The target is dynein light chain, with this sequence: MSERKAVIKNADMSEEMQQDSVECATQALEKYNIEKDIAAHIKKEFDKKYNPTWHCIVGRNFGSYVTHETKHFIYFYLGQVAILLFKSG

The starting binder is a nanobody, numbered sequentially along its chain: EVQLVESGGGLVQPGGSLRLSCAASGFTFSSYAMSWVRQAPGKGLEWIGRIIIRGFTYYNPSLESLVTISRDNSKNTLYLQMNSLRAEDTATYYCARVNFKIINKIYYRYMDVWGQGTTVTVSS

In silico complex, binder last:
């Protein structure tokens, strides 16, 4: 089991949704090699499960400044890959 | 007492299909993620996949096309559907309850309760 260390850097999100975020991203990293495709997968899954509109950024070293709906924001690392996922709109 | 009991194993011909069940008792089934894991004779454990509380599924990429995990919270039952079975799918199949914790911002995932397993044999 296991593999990549998951570190929640910032979260304004229920624990269930945080679990979903980490699990969805883990699966995406196993399926896709390109950060854009990883982000697209995560965003699309969250739109289906938790309603539009989610936004996802995947990379190794990026700055960000966003506005999000309360209880719908997470920023975490999976190994060396940073994932920002939030709902706005 | 927390219990998981697998059933539905048996002998199946190559190319066949089989549905395994895992009956849960002694805990609030709908509040836990669940996993299927298998162990072929003389081999280590191989993770098949996981279904989380809201029903979203995650699979071992090498098995994703062959298996489907589902749950019925009203019956406290976890299912594993297997299709196009081959001799290499011969194994003891276990269900397990998954738990997680976030401690000091680190996400930990672990399987805290296991069933006794059900044996599937794929043979001509």
């Amino acid at each position: 089991m296991s593999e990549r260390k998951a570190v929640i850097k910032n979260a304004d999100m229920s624990e269930e949704m945080q679990q979903d975020s980490v699990e969805c991203a883990t699966q995406a990293l196993e399926k896709y090699n390109i950060e854009k495709d990883i982000a697209a997968h995560i965003k699309k899954e969250f739109d289906k499960k938790y309603n539009p509109t989610w936004h996802c950024i995947v990379g190794r070293n990026f700055g960000s400044y966003v506005t999000h709906e309360t209880k719908h924001f997470i920023y975490f690392y999976l190994g060396q890959v940073a994932i920002l996922l939030f709902k706005s709109g | 007492e927390v219990q998981l009991v697998e059933s539905g194993g048996g002998l199946v011909q190559p190319g066949g299909s089989l549905r395994l069940s895992c009956a849960a008792s002694g805990f609030t089934f709908s509040s836990y993620a669940m996993s299927w894991v298998r162990q072929a004779p003389g081999k280590g454990l191989e993770w098949i996949g996981r279904i989380i509380i809201r029903g979203f599924t995650y699979y071992n990429p090498s098995l994703e096309s062959l298996v489907t995990i589902s749950r019925d919270n009203s019956k406290n039952t976890l299912y594993l559907q297997m299709n196009s079975l081959r001799a290499e799918d011969t194994a003891t199949y276990y269900c397990a309850r998954v738990n997680f914790k976030i401690i000091n911002k680190i996400y930990y995932r672990y399987m805290d309760v296991w069933g006794q397993g059900t044996t599937v044999t794929v043979s001509s």

Every structure and effect here comes from comparing computed models of the complex, and none is measured.

The first mutant is I52G, in the binder's CDR2, where the isoleucine rests against the target's D20. This is predicted to boost binding greatly, and it becomes the running best. The glycine holds no steady contact, but the binder shifts: its R50 trades a salt bridge with target E23 for one with E3, its R54 moves from target E16 to D20, and its F56 reaches target Q27. Removing a bulky hydrophobic group beside an aspartate probably lets the loop settle more comfortably.

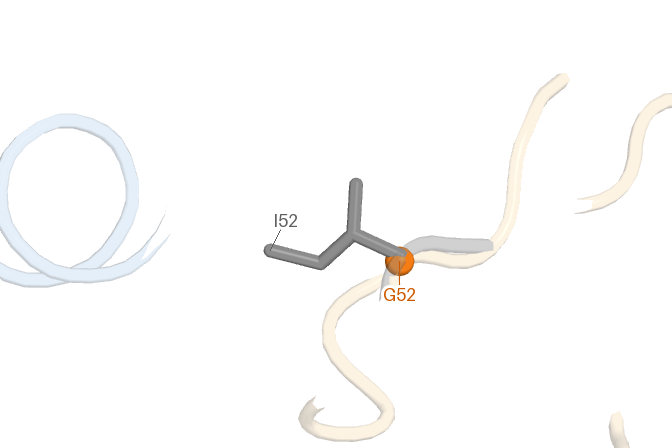
I52G, with the old binder laid onto the new pose, the old side chain gray and the new residue orange; target residues, otherwise blue, are too distant to be drawn. In every panel, a dashed line is a polar contact in that particular model; the text counts only contacts that most of the models share.

Next is R50L, which replaces the CDR2 arginine paired with the target's E3. Computed binding goes down, so the arginine stays. Leucine only grazes target E23, the pose moves, and the binder's R54 loses its bridge to target D20. A neutral side chain seems a poor substitute for a positive charge at this acidic patch.

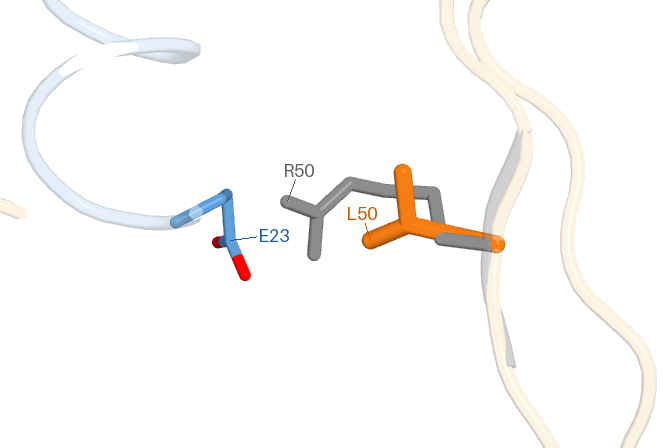
R50L beside target E23, with the old binder laid onto the new pose.

Now take Y58H+K105Y+I106V+Y107V. The binder's Y58 lies against target T26, and in CDR3 its K105 engages target I8 and K9 while its I106 touches target K5. Binder Y107 pairs backbones with target A6, nestles against A6, Q19 and V22, and hydrogen-bonds to E23. The set is predicted to be severely deleterious and is dropped. The binder can no longer be placed reliably. Disturbing the stretch that runs along the target's strand is a plausible cause, though no single replacement can be blamed.

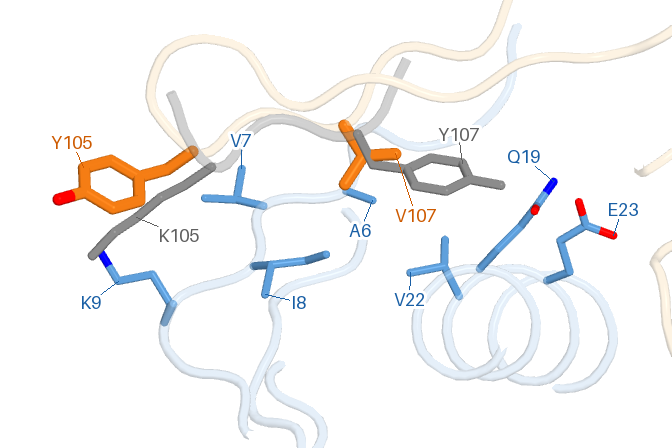
Y107V and K105Y, with target A6 through K9, Q19, V22 and E23.

Y58F removes just the hydroxyl from the binder ring that touches target T26. It is predicted to be neutral, and the running best keeps its tyrosine. Phenylalanine still meets target T26 and also touches E30, suggesting that the hydroxyl adds little.

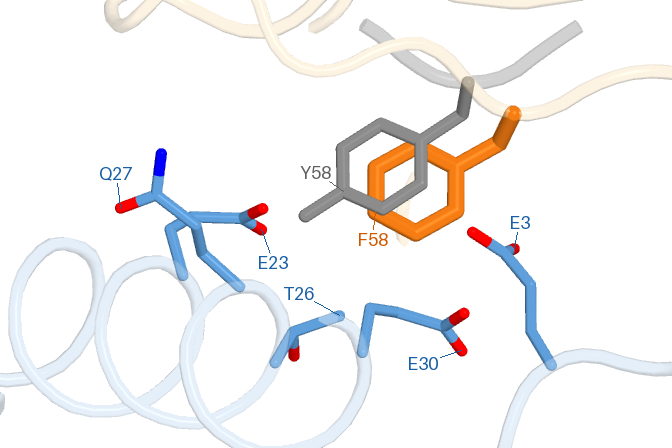
Y58F among target E3, E23, T26, Q27 and E30.

Y107I changes only the CDR3 tyrosine that sits on target A6, Q19 and V22 and hydrogen-bonds to E23. Computed binding goes down sharply, and the mutant is set aside. There is no dependable pose to inspect. Isoleucine is shorter, branches near the backbone and has no hydroxyl, so it probably cannot span the space between the target's strand and helix as tyrosine does.

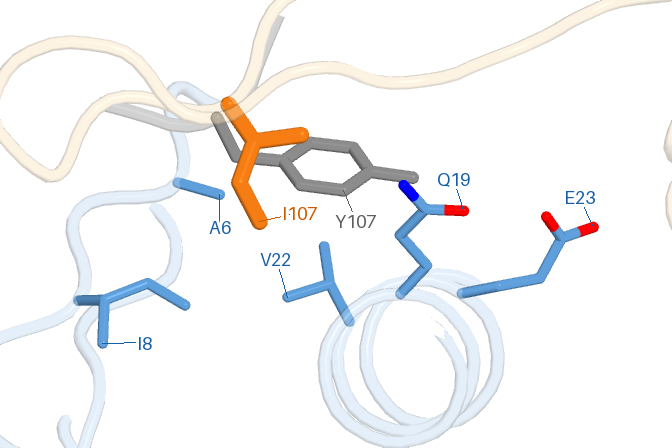
Y107I with target A6, I8, Q19, V22 and E23.

In I53S+N104D+K105N+R109N, the outgoing I53 brushes target D20, N104 has no lasting partner, K105 holds target I8 and K9, and R109 forms salt bridges with target E3 and E23. The combination is predicted to destabilize the complex greatly and is not kept. Its placement is uncertain. Removing positive charges while adding a negative one may suit this acidic surface badly.

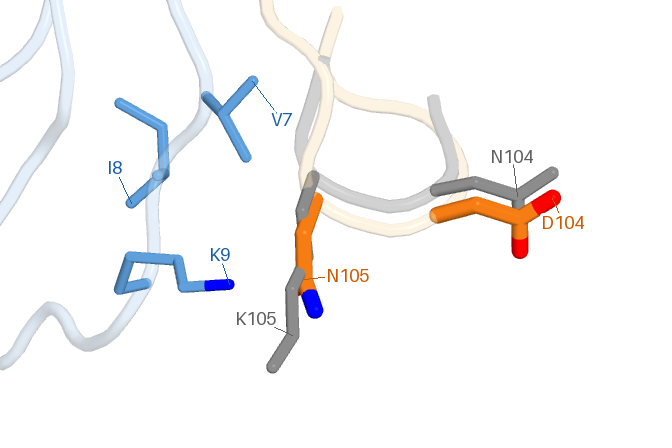
K105N and N104D beside target V7, I8 and K9.

Consider I53R+R54N+K105N. Binder I53 is in faint contact with target D20, while binder R54 bridges to target D20 and E45 but sits near the similarly charged K49. Binder K105 contacts target I8 and K9. This mutant is predicted to bind far better and takes over as the running best. The new R53 bridges to target D20, though it too lies near K49; N54 hydrogen-bonds to target Q27; and N105 retains the backbone bond to target I8. Moving the arginine one place along may position its charge better, but the replacements are not tested separately.

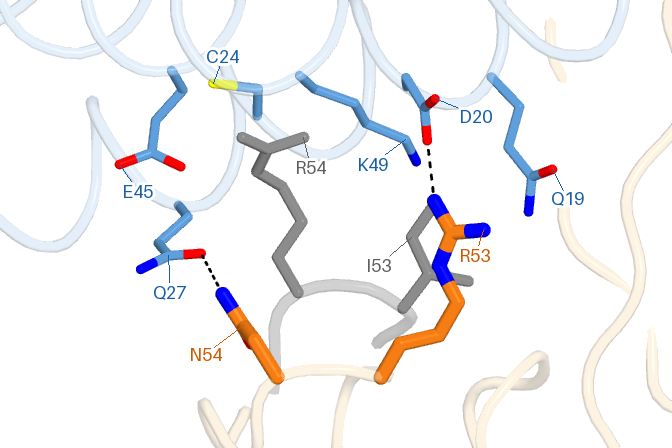
R54N and I53R with target Q19, D20, C24, Q27, E45 and K49.

V98T alters a valine at the base of the binder's CDR3 that has no steady contact with the target. It is predicted to diminish binding, so valine remains. Threonine finds no partner either. Elsewhere, binder R53 gains a bridge to target E16 and binder F56 leaves target K31, but these contacts do not clearly explain the result.

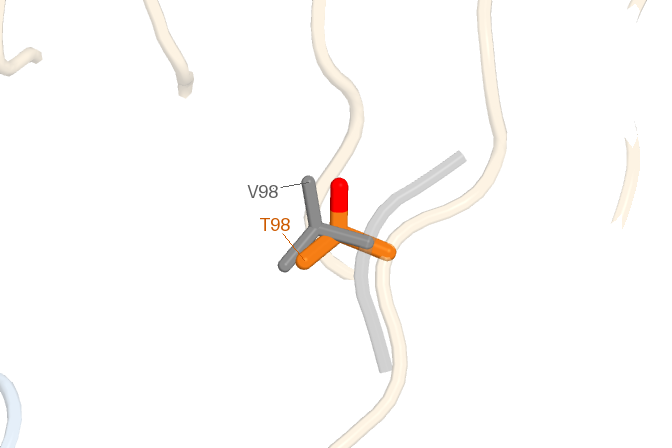
V98T, with no target residue near enough to be drawn.

R50Y+N54R+I102L changes the binder's bridge to target E3, its hydrogen bond to target Q27, and a CDR3 isoleucine lying against target I8, E15 and Q18. Computed binding goes down steeply, leaving the running best unchanged. In a shifted pose, the binder's new Y50 leans on target E23, its R54 engages target E16, K49 and Y50, and its L102 scarcely reaches target I8. The new contacts apparently fail to make up for the losses, which include the bridges to target E3 and D20.

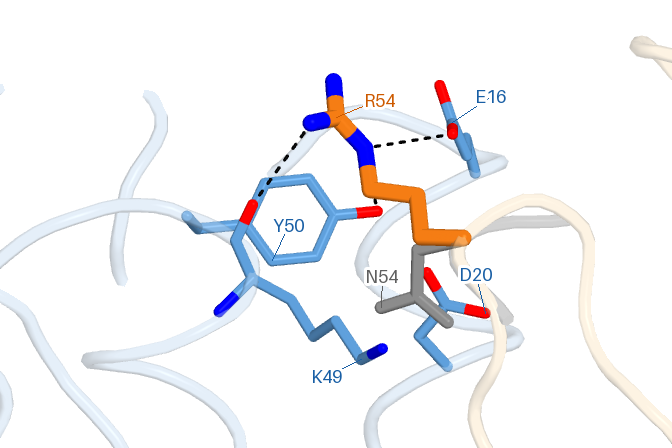
N54R with target E16, D20, K49 and Y50, the old binder laid onto the new pose.

With R53S+N105V+R109H, the residues replaced are the arginine paired with target D20, the asparagine whose backbone bonds to target I8, and the arginine holding target E3, E23 and T26. The mutant is predicted to bind far worse and is discarded. No trustworthy pose emerges. Serine and a mostly uncharged histidine are unlikely to stand in for arginines facing carboxylates.

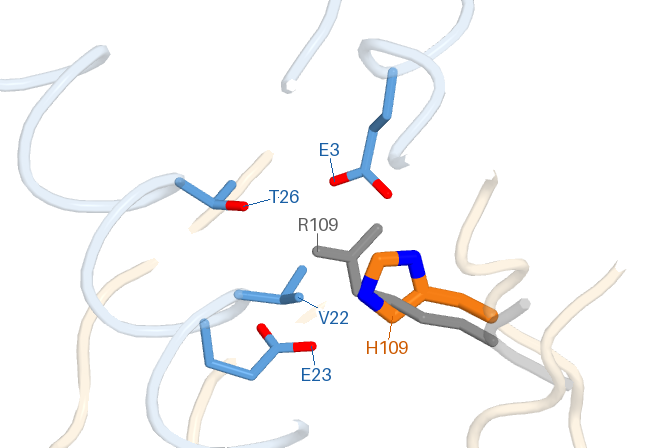
R109H with target E3, V22, E23 and T26, the mutant laid onto the earlier design's pose.

Y58A trims away the binder ring that now rests on target T26 and E30. This is predicted to be deleterious, and the running best stands. Alanine makes only glancing contact with target E3, while binder F56 loses target K31 and binder R53 gains a bridge to target E16. Since phenylalanine was tolerated earlier, the ring's packing probably helps in this setting.

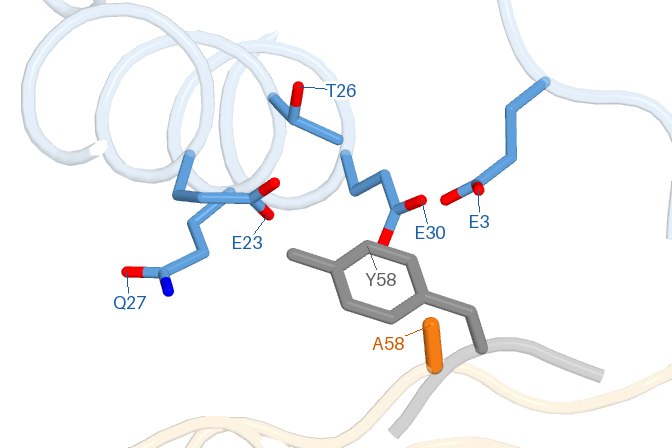
Y58A among target E3, E23, T26, Q27 and E30.

Then comes R50S+Y58R+F100Y. Binder R50 pairs with target E3, Y58 covers target T26 and E30, and F100, in CDR3, lies on target Q19. The set is predicted to diminish binding greatly and is not carried forward. The new R58 bridges to target E30 and Y100 hydrogen-bonds to the backbone of target E15, but S50 has no stable partner. Losing the arginine at position 50 may outweigh those gains, in keeping with R50L.

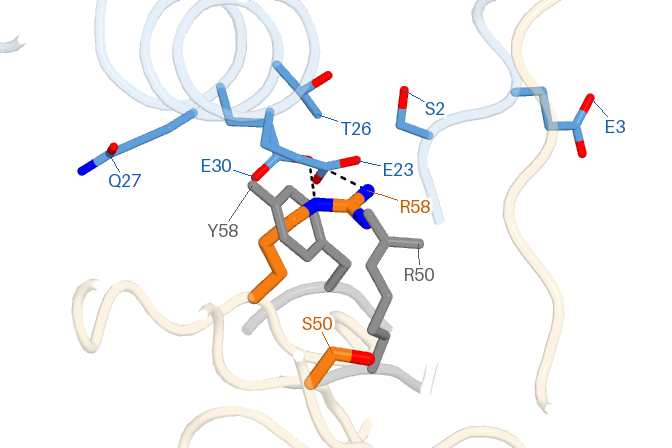
Y58R and R50S with target S2, E3, E23, T26, Q27 and E30.

F100V puts a smaller hydrophobic residue in place of the binder ring on target Q19. Computed binding goes down, so phenylalanine is retained. Valine still touches target Q19, but the nearby binder I102 loses target Q18. The larger ring may cover the helix better and support this part of CDR3.

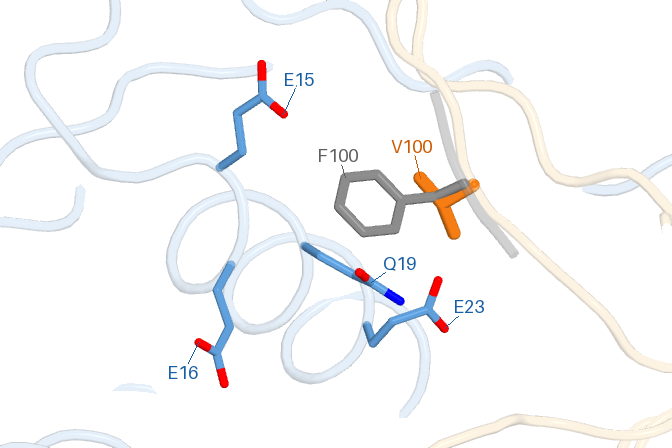
F100V beside target E15, E16, Q19 and E23.

In Y58A+Y59F+V98T+I103V, only the outgoing Y58 has steady contacts, with target T26 and E30. The combination is predicted to stabilize the complex and becomes the running best. Binder A58 skims the surface, and the backbone of F59 hydrogen-bonds to target E30. The neighbours adjust too: binder R50 adds a bridge to target E23, R53 engages target E16 and escapes K49, and N54 exchanges target Q27 for D20, K49 and Y50. Notice that Y58A and V98T are each predicted to be deleterious alone. The gain may come from a resettling of CDR2 that depends on the accompanying replacements.

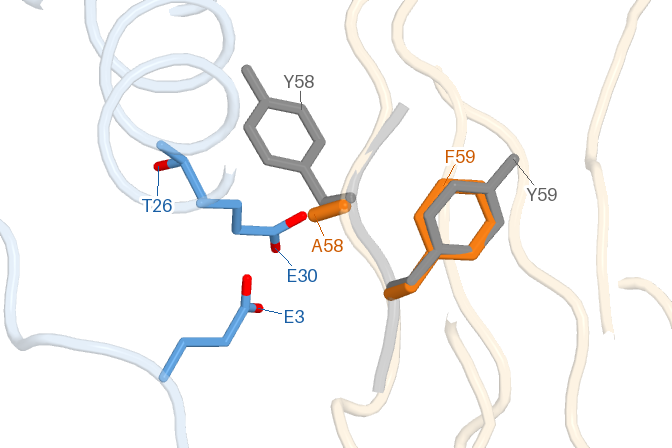
Y58A and Y59F with target E3, T26 and E30, the old binder laid onto the new pose.

Now consider N54R+A58Y+F100Y+M111P. Binder N54 hydrogen-bonds to target D20, K49 and Y50; A58 lightly touches target E3, T26 and E30; F100 lies on target E15 and Q19; and M111 has no regular contact. The mutant is predicted to bind much worse and is dropped. Its R54 bridges to target E45 and both new tyrosines find contacts, but R53 is again near target K49, and F56 loses target D20 and E23. Disrupting the CDR2 network is one likely cost, and proline might also strain CDR3.

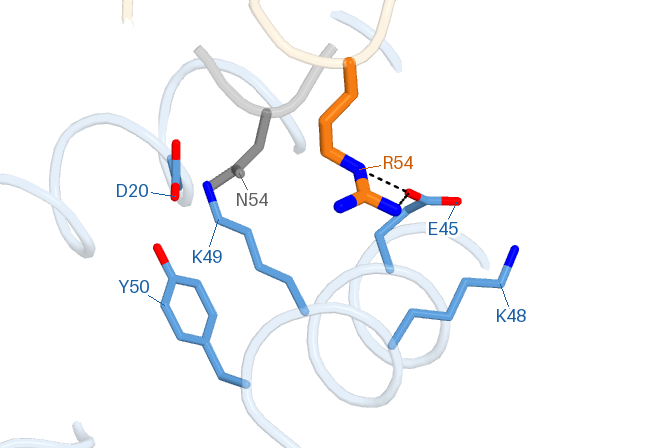
N54R among target D20, E45, K48, K49 and Y50.

R53Y+F56Y+I102H replaces the arginine holding target E16, D20 and Y50, the phenylalanine lodged among target D20, E23, C24, Q27, E45 and K49, and an isoleucine just reaching target I8 and Q18. It is predicted to be strongly deleterious, so the running best holds. The pose is too uncertain to assign contacts. Losing the bridge to target D20 could be responsible, as could forcing a hydroxyl into the close surroundings of binder F56.

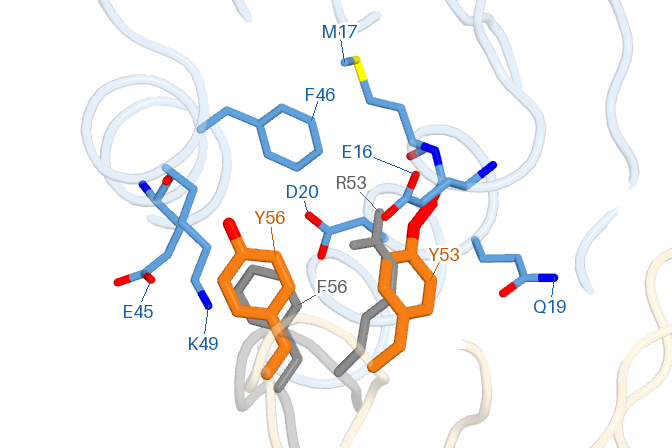
F56Y and R53Y with target E16, M17, Q19, D20, E45, F46 and K49.

N54D+T57Y+F100L+Y107L spans CDR2 and CDR3. Binder N54 bonds to target D20, K49 and Y50, and T57 to target Q27, while F100 covers target E15 and Q19, and Y107 meets target A6, Q19, V22 and E23. Computed binding goes down a long way, and none of this is kept. The new D54 pairs with target K49 but sits near the negative D20, and Y57 makes only weak contacts. Both leucines touch target Q19, and L107 keeps the backbone bond to target A6 but loses the bond to E23. Charge repulsion and missing hydrogen bonds may both contribute.

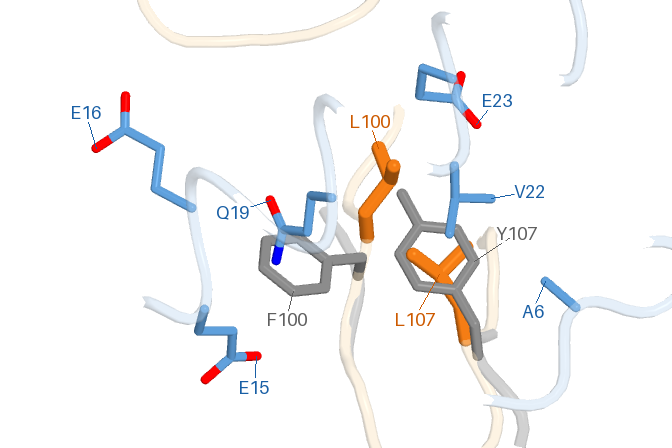
Y107L and F100L with target A6, E15, E16, Q19, V22 and E23.

R50M substitutes a long, uncharged side chain for the binder arginine that now bridges target E3 and E23. This is predicted to destabilize the complex severely, so arginine stays. Methionine rests on target E23 without either salt bridge, and binder N54 loses its hold on target D20, K49 and Y50. Length alone seems insufficient here, which points to the charge.

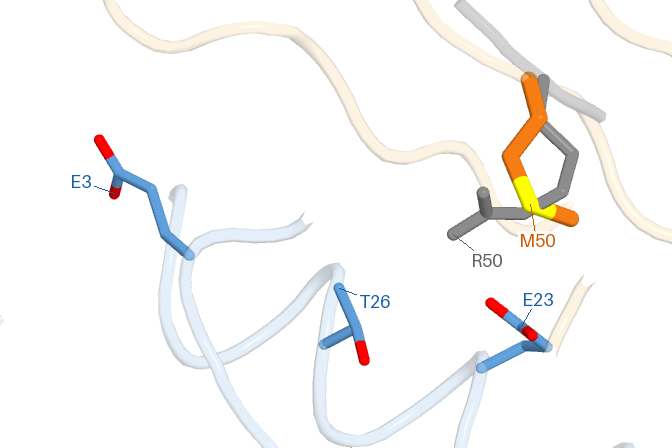
R50M beside target E3, E23 and T26.

In A58Y+F59H+N105Y+Y107W, the outgoing A58 grazes target E3, T26 and E30, and the backbones of F59 and N105 bond to target E30 and I8, respectively. Binder Y107 engages target A6, Q19, V22 and E23. The mutant is predicted to bind far worse and is not adopted. CDR3 keeps its backbone pairing, and W107 even reaches target I8, but the hydrogen bond to target E23 disappears. Binder H59 has no steady partner, and N54 loses its bonds to target K49 and Y50. Extra aromatic packing apparently cannot repay those polar contacts.

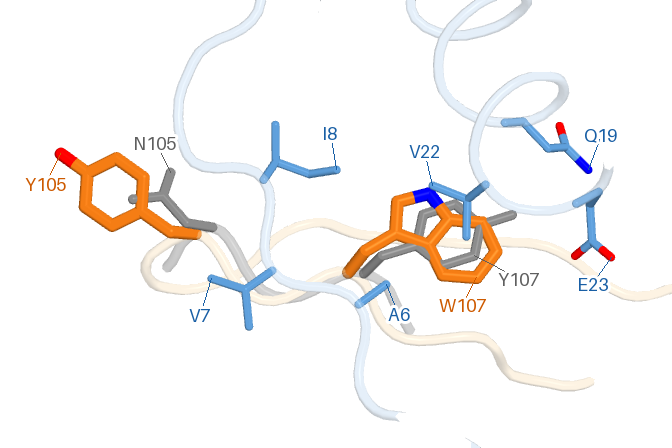
Y107W and N105Y with target A6, V7, I8, Q19, V22 and E23.

The best design overall is therefore I52G+I53R+R54N+Y58A+Y59F+V98T+I103V+K105N. It is predicted to bind far better than the starting nanobody, with a confidently modelled interface. Its sequence is: EVQLVESGGGLVQPGGSLRLSCAASGFTFSSYAMSWVRQAPGKGLEWIGRIGRNGFTAFNPSLESLVTISRDNSKNTLYLQMNSLRAEDTATYYCARTNFKIVNNIYYRYMDVWGQGTTVTVSS

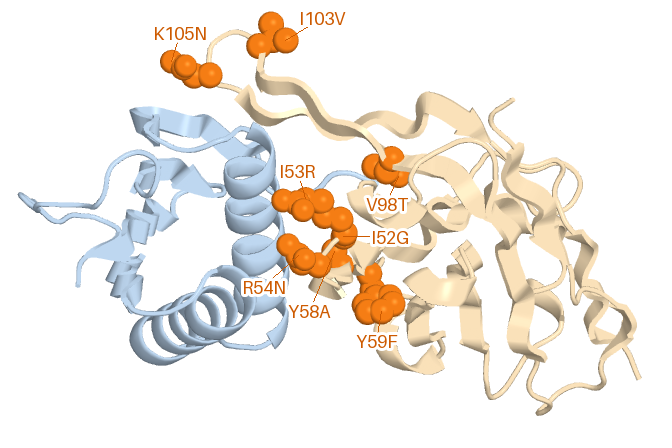
The whole final complex, with the target pale blue, the binder pale orange and the side chains that differ from the start as orange spheres.

So what does this target want from a binder? The predictions favor arginines placed against its acidic residues: binder R50 and R109 facing target E3 and E23, and binder R53 facing target D20. The case is firmest for R50, which is tested alone. In CDR3 they favor backbone pairing from positions 105 and 107 to target I8 and A6, a tyrosine at 107 that both packs and hydrogen-bonds to target E23, and a phenylalanine at 100 over target Q19. In CDR2 they favor glycine at 52, with less direct support for a neutral hydrogen-bonding residue at 54 and 57 and a phenylalanine at 56 against the target's helices. Position 58 depends on context, with alanine favored only alongside other replacements.

The predictions argue against removing the charge at binder position 50, putting aliphatic residues at 100 or 107, and, more tentatively, placing either charge at 54 once arginine occupies 53. They also caution against trading established polar contacts for new ones, since several mutants gain a salt bridge or extra packing while their computed binding goes down.